Substitutions in a minibinder against a bacterial PepSY-like protein

The binder covered a surface of β-strands and adjoining loops on a bacterial putative beta-lactamase-inhibitor-like PepSY-like domain-containing protein, where exposed nonpolar side chains lay among polar and charged ones. The 69-residue minibinder met this surface with helices 1 and 3. All structures and effects came from a model's computed assessment of the interface, not from measurement.

Target sequence: MNTLKTLSTVVFSLLAFGVTTAQDEGLVPISTLPASAQSFIKQHFSANSIVSVWQDTEKGKVEDYTVLFADGTEIEFRADGNWKEVKSRNGQVSPKIVPTKITKYVHKNYPNVIVKEIKKERTKYEVDLSNGVELIFNLNGKFLKIDD

Starting binder: MTEEEKDTLLRALVVAAREVNRLLAISPAAGERFFDESVEEQVGKGFDRDYTAVVFAFLLQQIEFKAAR

Predicted structure:
């Protein structure tokens, strides 16, 4: 597989935007996660499945946490402990994390397609499917549109 | 793998990821080579190749994401 070429493309794009701020981030223990994030993880994963917790800090303030799980799941939590992004490197995002209305819409309209990534924003969900389609739903799980 | 071994691997890979990021800014080929050599170094110490590569890519992504934002 071509993961290293994909990595090089991402790095080029980041450099083109010219970010120069000092970095204040790194590996942290699981106990550093907000209590709400730890509870969410316990609900959906075994305690022994956490590989790494990365704390992203900007000017001494936590911006987010990113957790890698043994099954290839990545979860990005906001500083308050609410998740904002779940993606799967090796399979599908757990259906237990995806709102039921969204799962039903995907199964009905995209049979044999899985959810690779879901982002939870202030007003919407963005859902990336294995066939490359991106779907937009409102926070109640109602389909709004296909994005691109 | 023990927690101590995992911590040792993670710390080594963070250092390597910062160097990969620096090298990619100079030459994509140099960065790619350093990534591969770093994975092989950890494999030579007894760490699983696929596990090492996945964790390494994850850590590099975190460093690159910070630089973009």
């Amino acid at each position: 597989m071509n993961t290293l070429k994909t990595l090089s493309t991402v790095v080029f794009s980041l450099l083109a935007f010219g970010v120069t701020t000092a970095q204040d981030e790194g590996l942290v223990p699981i106990s550093t996660l907000p209590a709400s994030a730890q509870s969410f993880i316990k609900q959906h994963f075994s305690a022994n499945s956490i590989v790494s917790v990365w704390q992203d800090t900007e000017k001494g303030k936590v911006e987010d946490y990113t957790v890698l799980f043994a099954d290839g799941t990545e979860i990005e939590f906001r500083a308050d402990g609410n998740w904002k992004e779940v993606k799967s490197r090796n399979g599908q995002v757990s259906p237990k994390i995806v709102p039921t209305k969204i799962t039903k819409y995907v199964h009905k309209n995209y049979p044999n397609v899985i959810v690779k990534e879901i982002k939870k924003e202030r007003t919407k969900y963005e859902v990336d499917l294995s066939n490359g389609v991106e779907l937009i739903f409102n926070l109640n799980g109602k389909f709004l549109k296909i994005d691109d | 793998m023990t927690e101590e071994e995992k911590d040792t691997l993670l710390r080594a890979l963070v250092v390597a990821a910062r160097e990969v990021n620096r090298l990619l800014a100079i030459s994509p080929a140099a960065g790619e080579r350093f990534f591969d050599e770093s994975v092989e170094e950890q494999v030579g110490k007894g760490f699983d190749r696929d596990y090492t590569a996945v964790v390494f890519a994850f850590l590099l992504q975190q460093i690159e994401f910070k630089a973009a934002r």

Each step altered the running best, initially the starting binder. The first, A68K, replaced a helix 3 alanine that had no lasting contact with the target. It was predicted to be neutral and was not kept. Although the binder shifted, the lysine found no steady partner either.

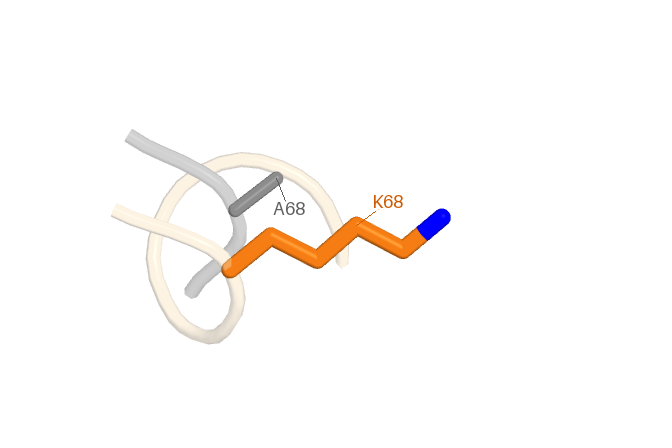
A68K, with the old side chain gray and the new one orange; target residues, blue in other close-ups, are too distant to appear. Each close-up shows one of several predicted models, with close polar atoms joined by dashes; the discussion ignores those that don't recur across predictions.

R18Q/K66E changed an arginine in helix 1 and a lysine in helix 3. Both grazed target Gln23 and Glu25, and the lysine also brushed Asp24, Asp56, Thr57 and Glu58. The pair underperformed in silico and was dropped. No reliable pose emerged. Glutamate may have been repelled by this acidic patch, though the two substitutions were not separated.

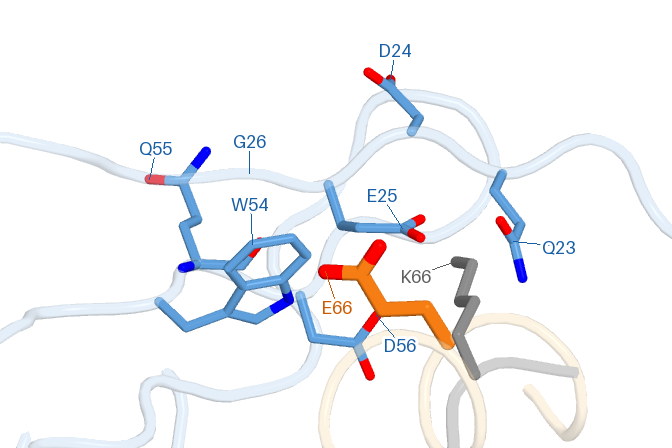
K66E beside target Gln23, Asp24, Glu25 and Asp56.

In helix 3, Q61D replaced a glutamine hydrogen-bonded to target Arg89. The variant was more likely to bind, by the model, and became the running best. In a shifted pose, the aspartate formed a salt bridge with Arg89, which presumably outweighed repulsion from nearby target Glu74.

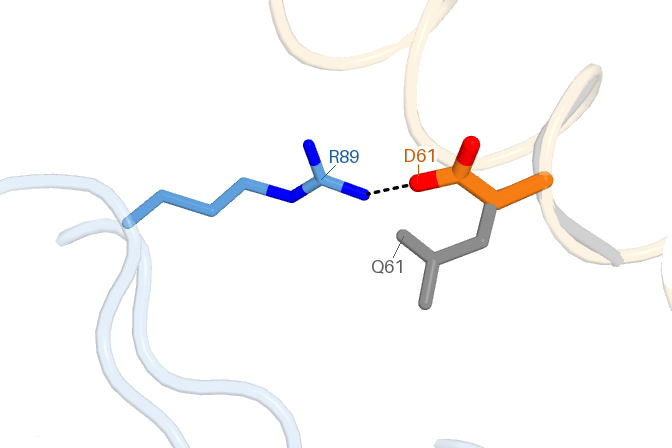
Q61D with target Arg89.

L59H put histidine in place of a helix 3 leucine resting against target Trp54. It was predicted to weaken binding greatly and was set aside. The model could not place this variant reliably, leaving no contacts to explain the result.

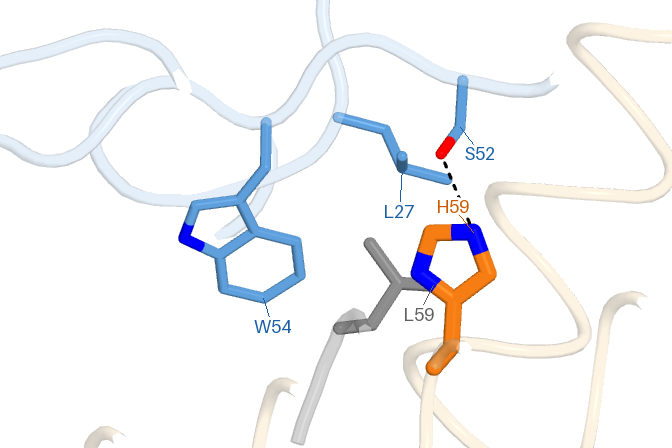
L59H near target Leu27, Ser52 and Trp54.

V54L lengthened a helix 3 valine that only just reached target Leu68 and Arg89. This variant outperformed the running best in silico and replaced it. The pose shifted, and leucine lay against target Leu68, Gly72 and Arg89, probably filling space that valine had left open.

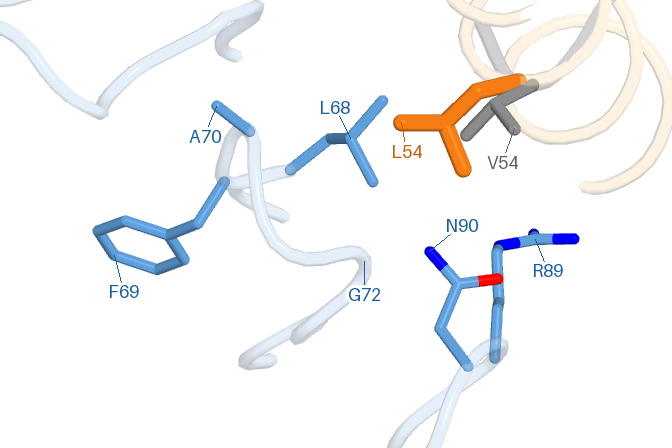
V54L among target Leu68, Gly72 and Arg89.

Near the end of helix 3, F65K exchanged a phenylalanine with no steady target partner for lysine. It was predicted to strengthen binding greatly and was carried forward. Lys65 formed a salt bridge with target Glu76, and a shift brought binder Val55 against target Val51 and Leu68. Both charge pairing and the new seating may have helped.

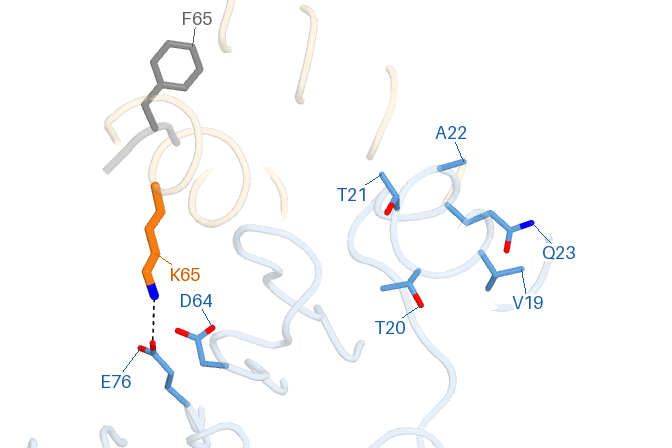
F65K with target Gln23, Asp64 and Glu76.

L54F/L59H replaced two helix 3 leucines, the first touching target Leu68, Gly72 and Arg89 and the second target Trp54. Together they were predicted to be beneficial, and both were kept. Phe54 retained the same partners, while His59 stayed against Trp54 and hydrogen-bonded to target Ser52. Binder Val14 also reached Trp54, though some packing elsewhere was lost. L59H had fared badly alone, so its effect apparently depended on Phe54 or the substitutions adopted in between.

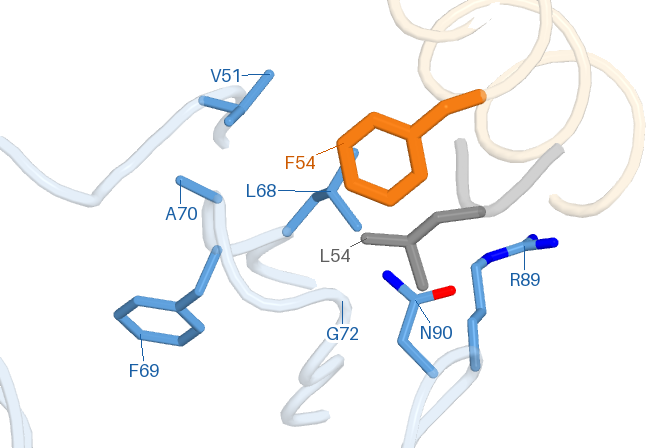
L54F beside target Val51, Leu68, Gly72 and Arg89.

V55A trimmed the helix 3 valine lying against target Val51. Predicted binding was essentially unchanged, and valine stayed. Alanine only skimmed Val51 and Leu68, but new contacts, including binder Tyr51 with Val51 and Phe54 with target Ala70, may have compensated.

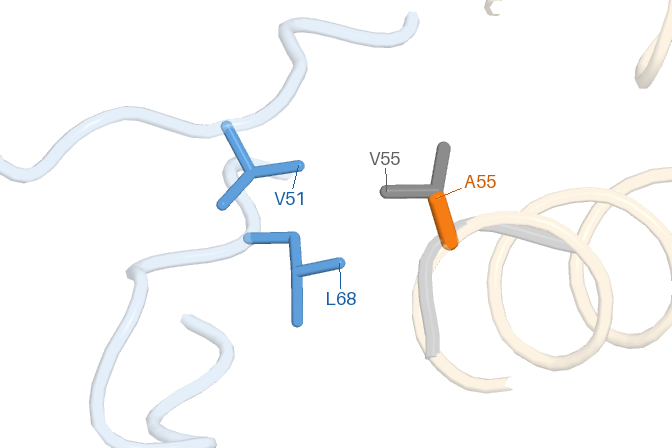
V55A with target Val51 and Leu68.

In helix 1, L10S put serine where leucine had leaned on target Leu27. By the model, the variant was less likely to bind, and it was discarded. Serine made only glancing contact with target Leu27 and Ser52, suggesting that it was too small and polar to cover this patch.

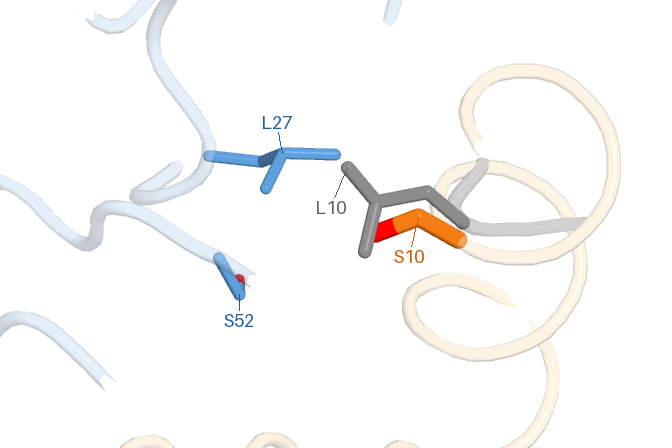
L10S near target Leu27 and Ser52.

A57D/Q62K altered two helix 3 residues: an alanine at the fringe of target Arg89, and a glutamine that touched target Trp54 and hydrogen-bonded to Thr66. The pair was predicted to strengthen binding and joined the running best. Asp57 took over the Arg89 salt bridge from binder Asp61, which no longer sat close to target Glu74. Lys62 preserved the glutamine's contacts and added a salt bridge to target Glu76. Either new charge pair could have contributed.

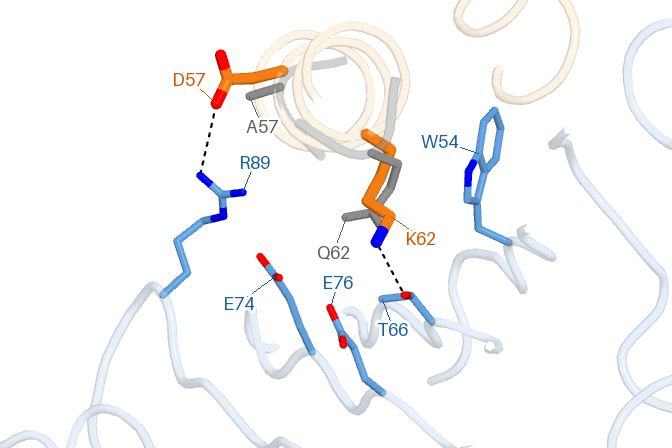
A57D/Q62K with target Trp54, Thr66, Glu76 and Arg89.

F58L shrank the helix 3 phenylalanine spanning target Thr66, Leu68 and Glu74. The variant underperformed by a wide margin in silico and was rejected. Leucine kept only Leu68, the pose moved, and binder Phe54 lost its contacts with Leu68 and Arg89. The ring at position 58 probably helped seat the helix.

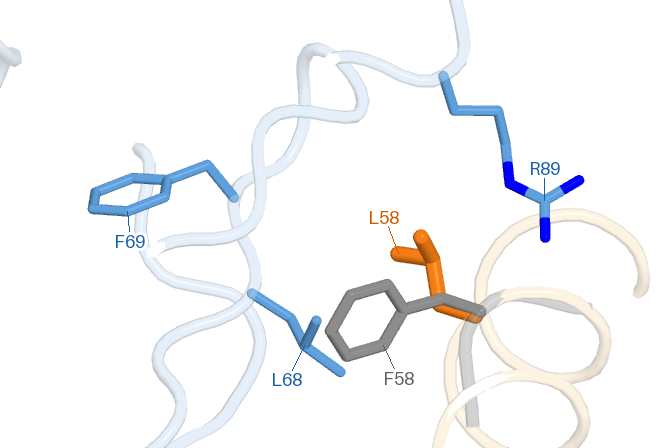
F58L beside target Leu68, Phe69 and Arg89.

D57Q/H59I replaced the aspartate paired with target Arg89 and the histidine that met target Ser52 and Trp54. This step was predicted to be strongly deleterious and was not retained. In a shifted pose, glutamine hardly reached Arg89, and isoleucine touched Trp54 without bonding to Ser52. Losing two polar interactions was a plausible cause, but their shares were unknown.

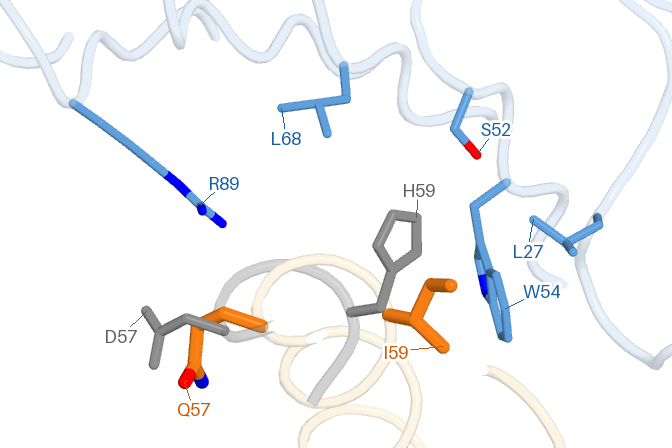
D57Q/H59I with target Ser52, Trp54 and Arg89.

F54L returned leucine to the position where phenylalanine covered target Leu68, Gly72 and Arg89. It was predicted to weaken binding, so phenylalanine remained. Leucine touched the same residues plus Ala70, so its partners alone did not explain the difference. The broader ring may have filled the site better, consistent with leucine's earlier advantage over valine.

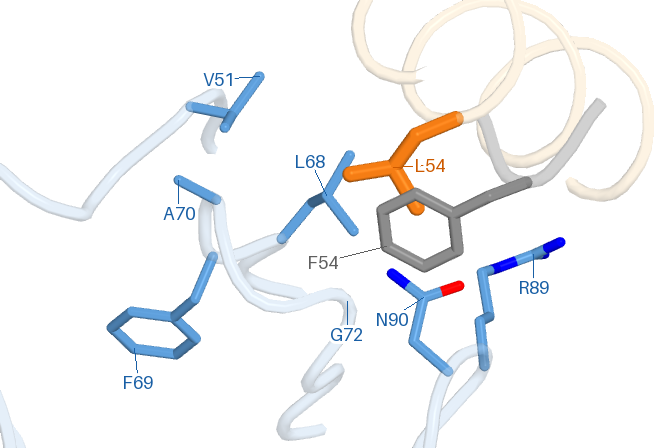
F54L among target Leu68, Ala70, Gly72 and Arg89.

F58I placed a β-branched side chain where the ring lay across target Thr66, Leu68 and Glu74. The model rated this variant less likely to bind, and it was dropped. Isoleucine held Leu68 and Glu74 but missed Thr66, and binder Val55 lost target Val51. Like leucine, it seemed unable to match the ring's span.

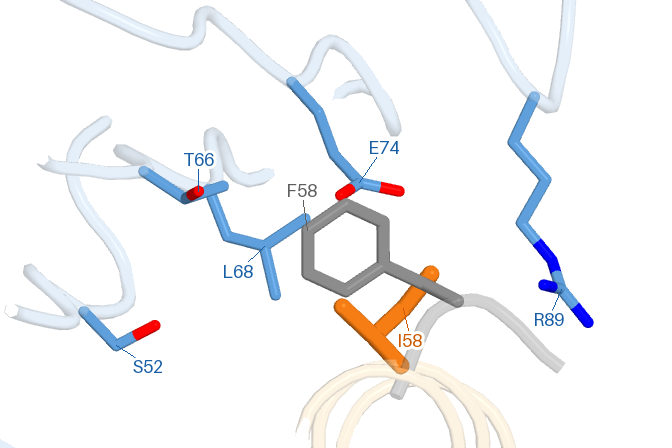
F58I with target Thr66, Leu68 and Glu74.

R11Q removed the charge from a helix 1 residue in faint contact with target Leu27. The predicted effect was neutral, and the running best stood. Glutamine was equally peripheral, suggesting that the interface depended little on this side chain.

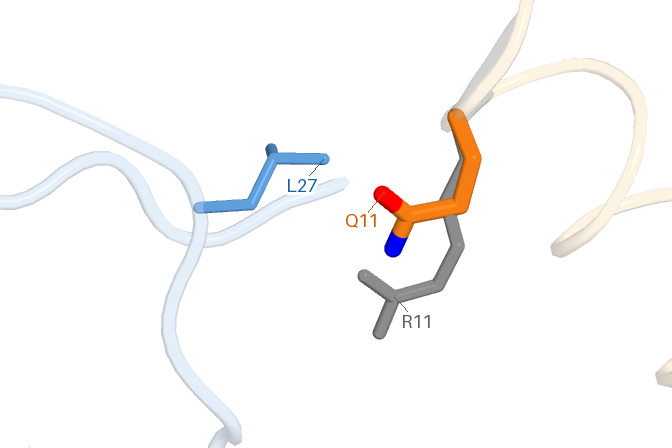
R11Q near target Leu27.

K65M/R69G changed the helix 3 lysine, by then close to the like charge of target Lys87, and the terminal arginine, which formed a salt bridge with target Asp56. The variant was far less likely to bind, by the model, and was discarded. It had no dependable pose. Removing two positive charges beside a largely acidic region may have been responsible, though neither substitution was tested alone.

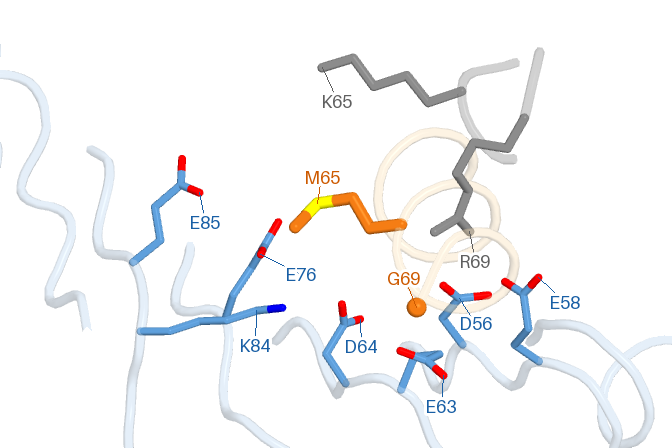
K65M/R69G beside target Asp56, Glu58, Asp64 and Glu76.

I63Y enlarged a helix 3 isoleucine that sat against target Trp54. It underperformed in silico, and isoleucine was retained. Tyrosine kept Trp54 and hydrogen-bonded to target Glu25, but binder Val14 lost Trp54, Lys66 lost Glu25, and Arg18 traded its bond to the Glu25 backbone for a salt bridge. The bulky ring may have disturbed its neighbours.

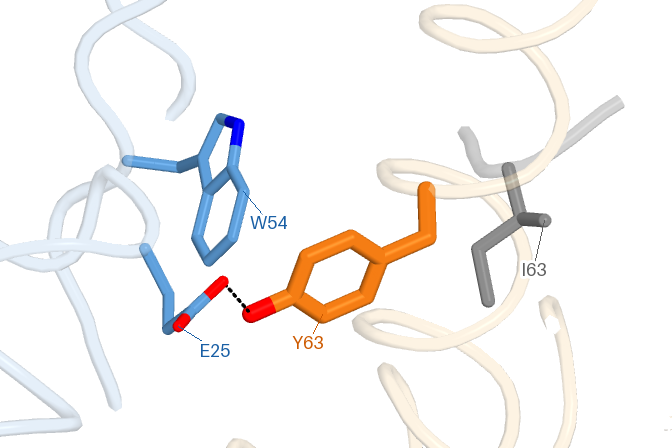
I63Y with target Glu25 and Trp54.

V14K introduced lysine where a helix 1 valine nestled against target Leu27 and Trp54. It was predicted to weaken binding sharply and was not kept. Lysine retained both contacts and bonded to the backbone of target Glu25, but the pose moved, separating binder Phe54 from target Arg89 and binder Val55 from target Val51. A long, charged side chain probably fitted this nonpolar spot poorly.

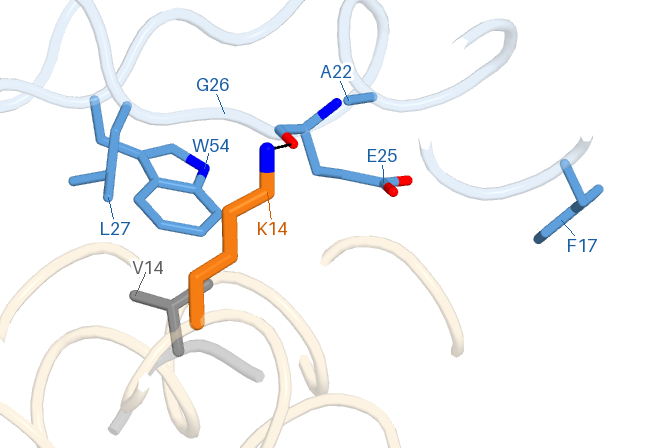
V14K near target Glu25, Leu27 and Trp54.

The best design overall carried V54F/A57D/L59H/Q61D/Q62K/F65K. It had a confidently predicted interface and was far more likely to bind than the starting binder, by the model.

Final binder: MTEEEKDTLLRALVVAAREVNRLLAISPAAGERFFDESVEEQVGKGFDRDYTAFVFDFHLDKIEKKAAR

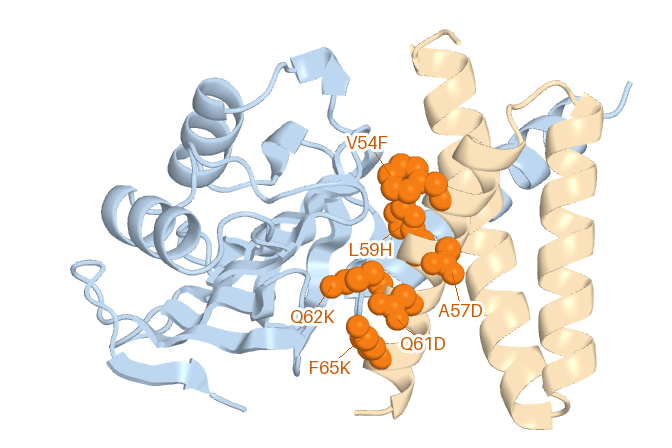
The final complex, with the target pale blue, the binder pale orange and side chains that differ from the start as orange spheres.

The predictions favored a nonpolar core with two binder phenylalanines: Phe58 across target Thr66, Leu68 and Glu74, and Phe54 against Leu68, Gly72 and Arg89. Aliphatic side chains at binder positions 10, 14 and 63 covered target Leu27 and Trp54. Binder His59 linked target Ser52 and Trp54, but was favored only in combination with other substitutions.

Around that core, the model preferred complementary charges: an aspartate at binder position 57 or 61 for target Arg89, a lysine at 62 or 65 for target Glu76, and binder Lys66 and Arg69 for target Asp56. Binder positions 11, 55 and 68 tolerated the substitutions tried. The predictions argued against aliphatic replacements for either phenylalanine, serine at 10, lysine at 14 and tyrosine at 63. On the evidence of paired substitutions only, they also disfavored removing or reversing positive charge near the binder's C-terminus.